The starting design is a 91-residue helical minibinder set against Nodulation protein A from Bradyrhizobium sp.

Target sequence: MNIAVSRSAEEPSARTQVQWSLRWENELQLADHAELADFFRNSYGPTGAFNAQPFEGNRSWAGARPELRAIGYDARGVRAHIGLLRRFIKIDGVDLLVAELGLYAVRPDLEGLGISHSMRVMYPALQQLGVPFGFGTVRPALERHLTRLVGRQGLATLMSGVRVRSTQPDVYPNLSPIRIEDVLVVVFPLERPIGEWPAGTIIDRNGPEL

Starting binder: SDDGLEMTDDDREAARRSVRVIAENGEDLEEAIDMLLDFLLKFLIGKGVSEDALERKLDFAVDFSEENPDELDFDDPEAMVEIIEKFMAVR

The predicted pose of the binder on its target:
């Protein structure tokens, strides 16, 4: 079998090169959703069957449905994903338009790829959306890691001491309908400077997390 | 117990694969370090460590990487696996 040697004399058989594609949700067909659902089951399933449950059949989302996806492919199919949804959140009574990032996953055989790599593709898309801010929530244990990443790039501000209220995804009908979490909030100032982010410490997501 | 985590042979092989992915896709050392920390995060979550253990190991890895950048050679997966083992062993 001839080995493709696009880098000339090298043996590229073990090399993995991820190709990223930005896909709007209205561009996805049923087959795309089926492939993504399988990818998510394989990416989340090792942490427990409960975590794979939302992705049964052809469902390619758990809570809120993304409107834009950065999907990483290799020769074998989908290997990585991050999603984006423009939505209104509420901070101390103020409605604010944000682009929320979430639904990050990577297939286990590419575990070195990382969220920073996916942001190479997604951050330019954020800049083109015309929204005031990007928004994400992360586990508090990641504070040192994210402080390094944010400080190096200078593109976001971390906010601690914030609680976020979300609804439960509809696939878990027996859980409490409202979830309130202490999280780190990642804010990307886009069309507005960080100083215009509302001062409140309680954020209502107005729906399920992405 | 979950304070000091031993890596199995399968864990070491997964780490070697991840180091190769980082070497192939990282544009510079700083990005490669960020990708390493992302791998460590997902690996530790998969092991089911407590939130406190996750924070301690991840914080150590951040500090080690910032203080010892010259020890991070992503073109040498075996050397990097040994460094990753140090991160896992943090109590």
């Amino acid at each position: 079998m001839n080995i493709a040697v696009s880098r000339s004399a090298e043996e590229p058989s073990a090399r993995t090169q991820v190709q990223w594609s930005l896909r709007w949700e209205n561009e996805l067909q049923l087959a795309d959703h089926a492939e993504l659902a399988d990818f998510f089951r394989n990416s989340y399933g090792p942490t427990g069957a409960f975590n794979a449950q939302p992705f049964e059949g052809n469902r390619s989302w758990a809570g809120a449905r993304p409107e834009l996806r950065a999907i990483g492919y290799d020769a074998r199919g989908v290997r990585a994903h991050i999603g984006l949804l423009r939505r209104f959140i509420k901070i101390d009574g103020v409605d604010l338009l944000v682009a929320e990032l979430g639904l990050y996953a990577v297939r286990p055989d590419l575990e070195g790829l990382g969220i920073s790599h996916s942001m190479r593709v997604m951050y330019p898309a954020l800049q083109q959306l015309g929204v005031p801010f990007g928004f994400g929530t992360v586990r508090p244990a990641l504070e040192r890691h994210l402080t390094r990443l944010v400080g190096r790039q200078g593109l976001a501000t971390l906010m601690s001491g914030v609680r976020v209220r979300s609804t439960q995804p509809d696939v878990y009908p027996n859980l409490s309908p409202i979830r309130i979490e202490d999280v780190l909030v990642v804010v990307f100032p886009l069309e507005r400077p960080i100083g215009e982010w509302p001062a409140g410490t309680i954020i209502d997501r107005n729906g399920p997390e992405l | 117990s979950d304070d000091g985590l031993e890596m199995t042979d399968d864990d070491r092989e997964a780490a070697r694969r991840s180091v190769r992915v980082i070497a192939e896709n990282g544009e510079d050392l700083e990005e490669a370090i960020d990708m390493l920390l992302d791998f460590l995060l997902k690996f530790l979550i998969g092991k089911g460590v407590s939130e406190d253990a996750l924070e301690r190991k991840l914080d150590f890895a951040v500090d080690f990487s910032e203080e010892n950048p010259d020890e991070l050679d992503f073109d040498d997966p075996e050397a990097m696996v040994e460094i990753i083992e140090k991160f896992m062993a943090v109590r």

Every structure and binding verdict here comes from computation, not experiment.

The binder's helix 1 lies along the target's L110–L113 loop. Helix 2 reaches the backbone of target I115 and S116 and pairs acidic side chains with target R120, R148 and R152. Helix 3 covers the target from R139 to R148. Swaps are always in the binder, and each variant is built on the running best, initially the starting design.

The E30Y+F39K variant is predicted to associate about as readily as the running best. In helix 2, Y30 still touches target R152 but gives up a salt bridge to target R148, while K39 gains one to target E111. The two changes may offset each other.

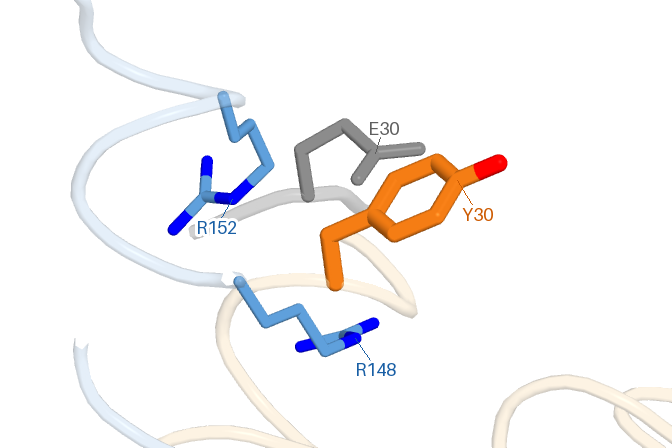
E30Y beside target R148 and R152, with the old side chain gray, the new one orange and target residues blue. Here and below, any dashes link polar atoms that lie close in one sampled model; the text goes by what most predictions agree on, which may be fewer bonds.

For V21I+I22Y, the model expects binding to hold. Both helix 1 side chains grow, and the binder shifts. I21 trades target L110 and L113 for E111, and Y22 leaves target G112. A new salt bridge from binder R17 to target E111 may compensate.

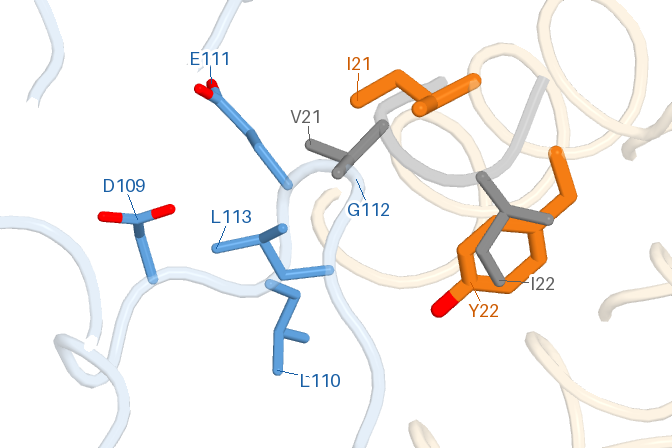
V21I+I22Y beside the target stretch from D109 to L113.

Once I33Y+D63S is introduced, predicted binding weakens. Y33 in helix 2 adds contact with target H145, while S63 in helix 3 replaces a salt bridge to target R144 with a hydrogen bond. The binder shifts and its D38 loses a hydrogen bond to the target's I115 backbone, so the cost could be indirect.

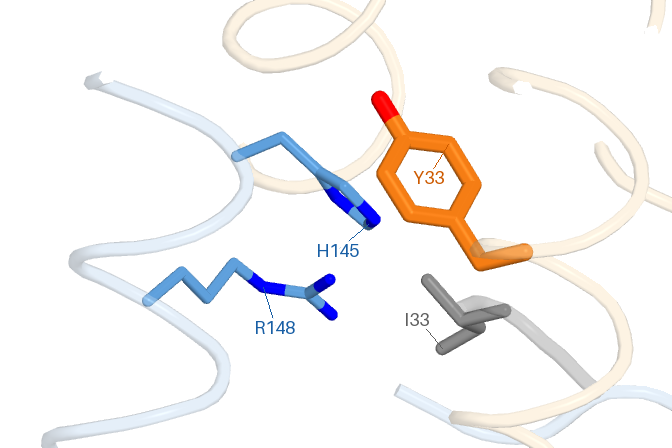
I33Y with target H145 and R148.

The binder bearing E31D+L37S is expected to stick worse than the running best. In helix 2, D31 preserves the salt bridge to target R120, while S37 exchanges packing against target H145 for a hydrogen bond to target R148. Losing nonpolar cover on the histidine is a plausible cause.

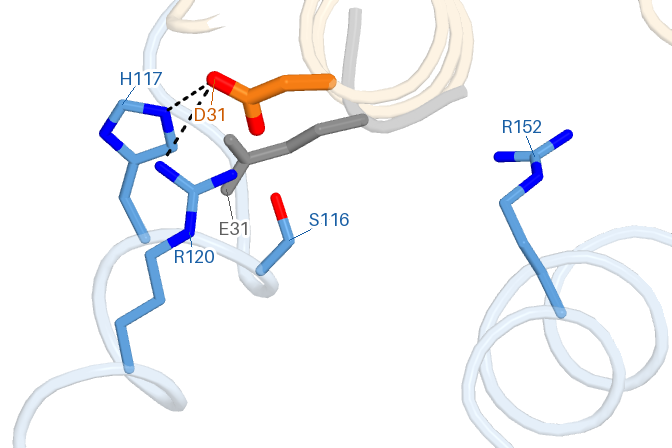
E31D among target S116, H117, R120 and R152.

I'd call E24Y+V62T a predicted loser for binding. Y24 in helix 1 hydrogen-bonds to the target backbone at R15 instead of T16. T62 in helix 3 keeps target R144 but loses H145. Helix 1 also sheds contacts with target G112 and L113, leaving the cause unresolved.

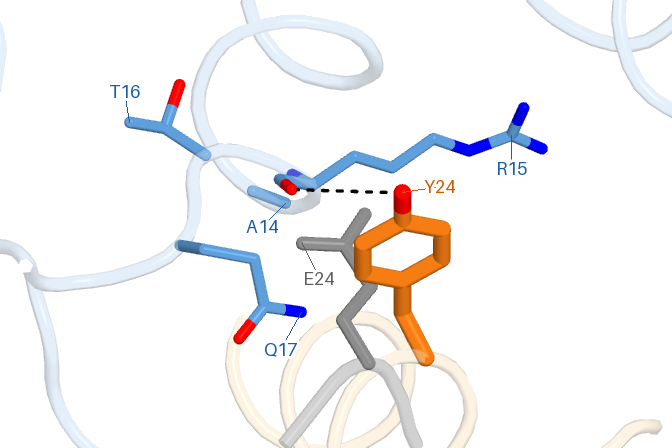
E24Y alongside target A14 through Q17.

The N25F+E30T variant associates, in the model, about as readily as the running best. F25 in helix 1 loses a hydrogen bond to target R120 but spreads over nonpolar target A14, L110 and L113. T30 drops the salt bridge to target R148, which again appears dispensable.

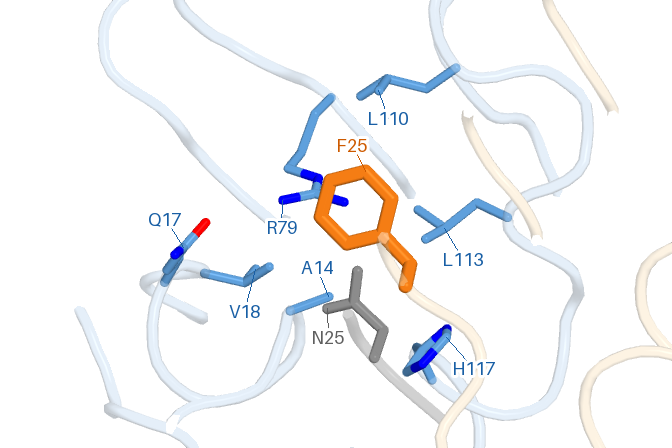
N25F and its target neighbours, including A14, L110 and L113.

For D63R+K86Q, binding is expected to hold. R63 puts a positive charge near target R144, where there was a salt bridge, and position 86 in helix 4 has no lasting target contact either way. The binder shifts, but the contacts do not explain why the charge reversal is tolerated.

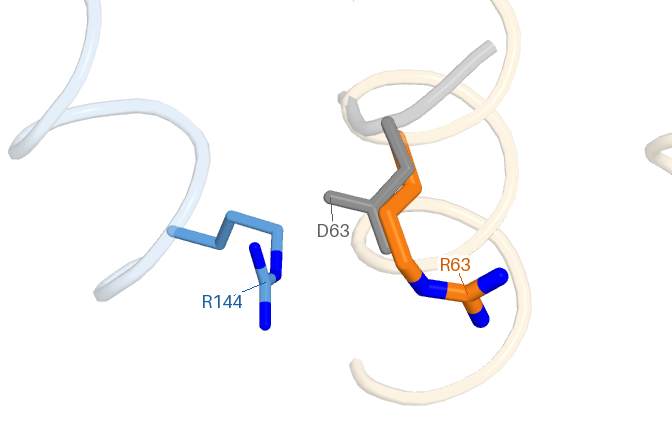
D63R next to target R144.

With N25Y+E51V, the design becomes a weaker binder in the model. Y25 leaves target L113 and R120 to hydrogen-bond with target Q17 as the binder repositions. V51 in helix 3 cannot maintain the salt bridge to target R139. Either loss could matter.

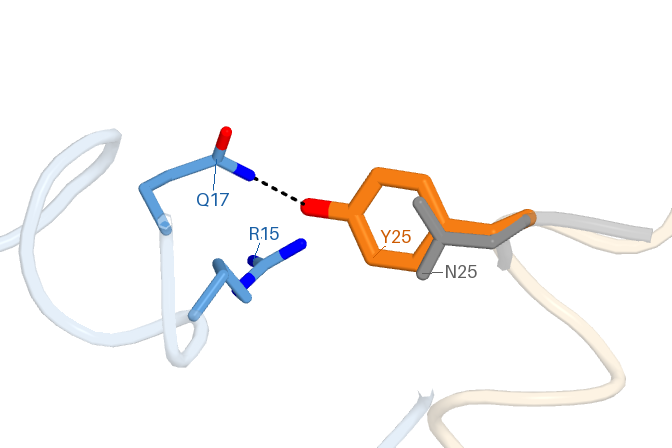
N25Y near target R15 and Q17, with the old binder overlaid on the new pose.

The binder bearing D38L+V62D is predicted to stick worse than the running best. L38 in helix 2 rests against target Y104, G114 and I115, but its side chain cannot accept the hydrogen bonds that aspartate took from the target backbone. D62 gains a salt bridge to target R148, apparently too little to rescue the pair.

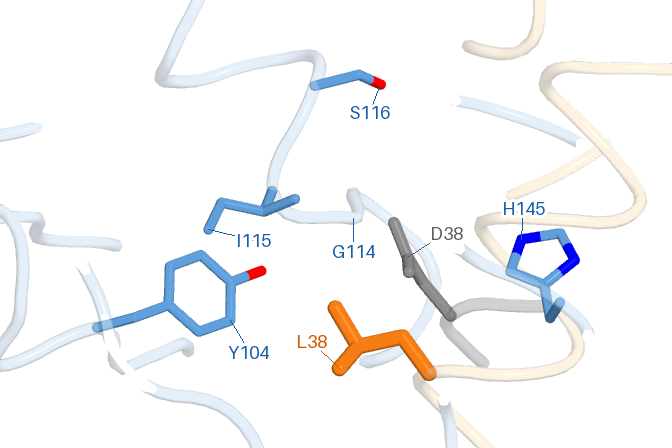
D38L among target Y104, G114, I115, S116 and H145.

I'd call L58Q+E66Y a loser for predicted binding. In helix 3, Q58 gives up leucine's packing against target L142 and H145. Y66 lies against target R148 and R152, but the salt bridge to R148 is gone. Both nonpolar fit and charge pairing may suffer.

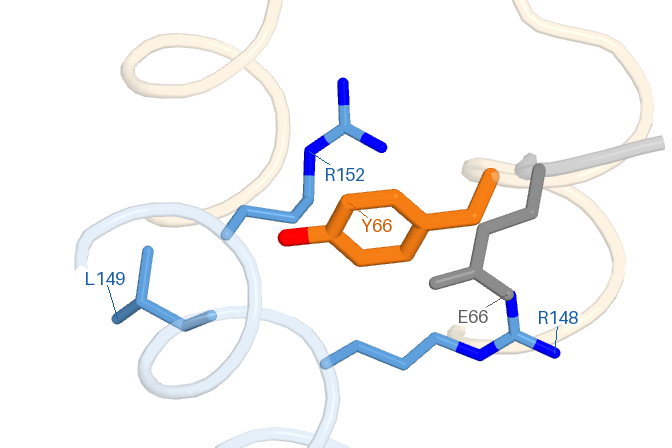
E66Y with target R148, L149 and R152.

The M35Q+V62Q variant is computed to associate about as readily as the running best, still the starting design. Q35 in helix 2 releases target L113, and Q62 trades target H145 for R148. In the shifted pose, binder R17 pairs with target E111, perhaps making up the difference.

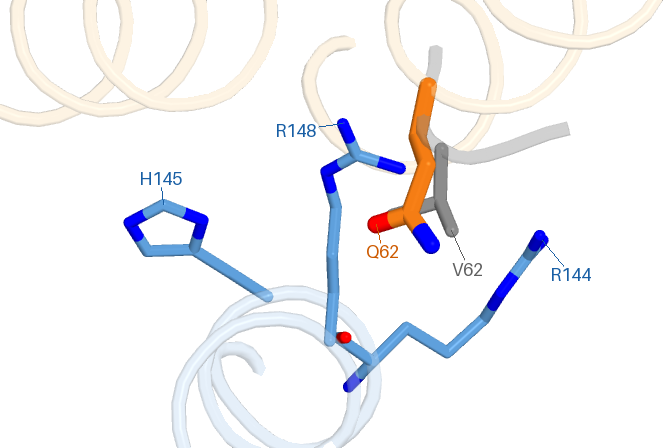
V62Q beside target R144, H145 and R148.

For L37I+D38E, the model expects binding to rise sharply, and this becomes the running best. I37 keeps nonpolar contact with target H145. E38, one methylene longer, retains the hydrogen bond to the target's I115 backbone and now nestles against that residue, while giving up bonds to target S116 and H145. Nearby, binder E31 gains a hydrogen bond to target S116. Helix 2 may simply seat better, though neither swap can be credited alone.

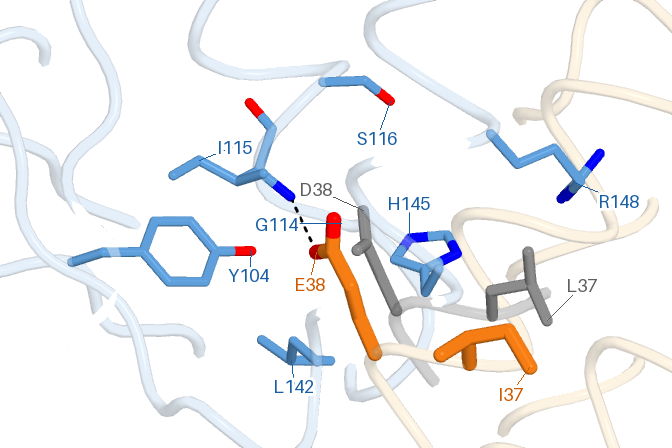
L37I+D38E amid target residues including G114, I115, S116 and H145.

Once E30D+L41A is added, the design becomes a tighter predicted binder, and both swaps carry forward. D30 keeps the salt bridge to target R148 and adds a hydrogen bond to it through its own backbone, but loses the bridge to target R152. A41 in helix 2 withdraws from target L142, which binder L58 now contacts. Smaller side chains may let their neighbours settle closer.

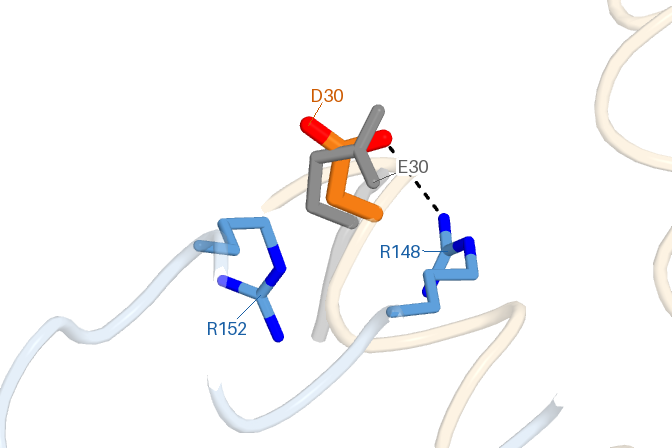
E30D with target R148 and R152.

The binder bearing F43R+D63E is predicted to stick better than the running best, and replaces it. E63 keeps the salt bridge to target R144 and adds packing against it. Binder position 43, previously without a stable contact, now grazes target E111. Longer reach at 63 or charge attraction at 43 could contribute.

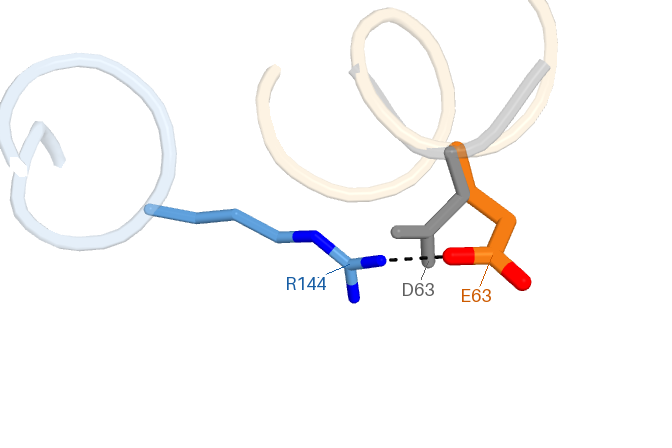
D63E next to target R144.

I'd call D34Q+D59Q a heavy loser for predicted binding. Q34 in helix 2 still touches target H145 and L149, but salt bridges to target R148 and R152 give way to a hydrogen bond with R152. Q59 in helix 3 only brushes target R144, where aspartate sat against it. Removing negative charge from this arginine-rich face is the likely cost.

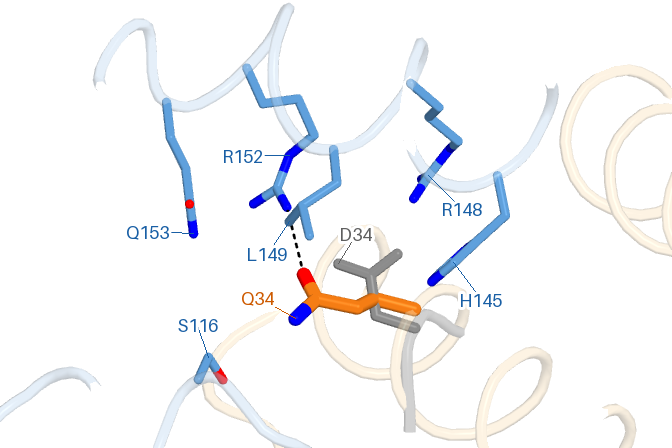
D34Q among target residues including H145, R148, L149 and R152.

In the model, the N25Q+M35H variant probably associates less readily than the running best. Both positions keep target L113, while Q25 adds target H117 and H35 hydrogen-bonds to the target's G112 backbone. However, binder V21 and I22 lose contacts with that loop, which may outweigh the gains.

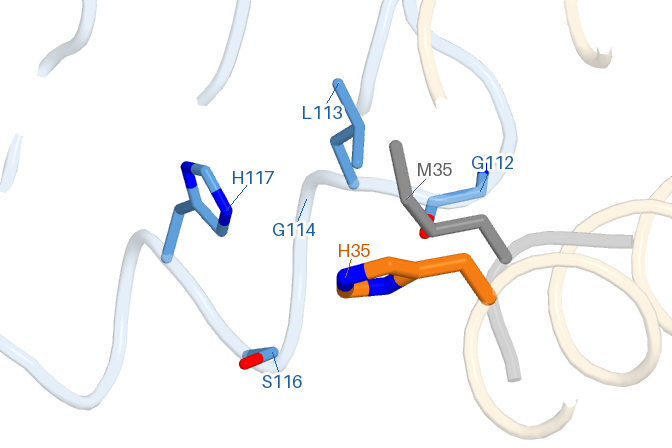
M35H near target G112, L113, G114, S116 and H117.

The best design overall carries E30D+L37I+D38E+L41A+F43R+D63E. It is predicted to bind far better than the start, with a confidently modelled interface.

Final binder: SDDGLEMTDDDREAARRSVRVIAENGEDLDEAIDMLIEFLAKRLIGKGVSEDALERKLDFAVEFSEENPDELDFDDPEAMVEIIEKFMAVR

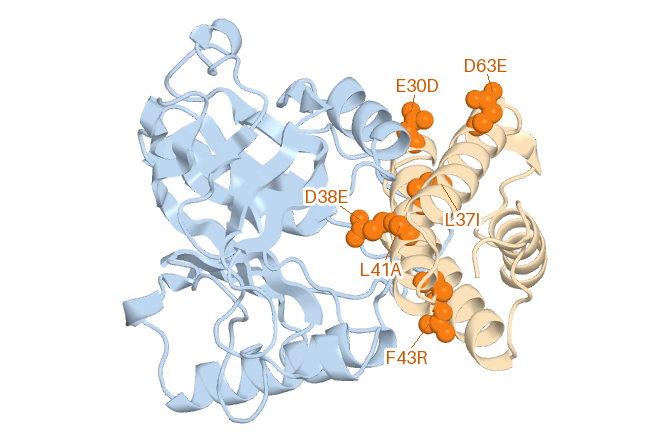
The final complex, with the target pale blue, the binder pale orange and side chains that differ from the start as orange spheres.

The predictions favor a binder that meets this target's arginines with acids and covers the patches between them with nonpolar side chains. Because swaps come in pairs, preferences at single positions remain inferences. Helix 2 is central, with glutamate at 38 reaching the target's I115 backbone, isoleucine at 37 against target H145, aspartates at 30 and 34 facing target R148 and R152, and room for a small residue at 41. On one flank, binder V21, I22 and M35 cover the target's L110–L113 loop. On the other, binder L58 meets target L142, while binder E51, E63 and E66 pair with target R139, R144 and R148.

Positions 30 and 63 can tolerate losing their negative charge, although the best design keeps both acidic. The changes to avoid, by these predictions, are neutralizing 34 and 59 together, placing a nonpolar side chain at 38, making 37 or 58 polar, and removing the acids at 51 or 66.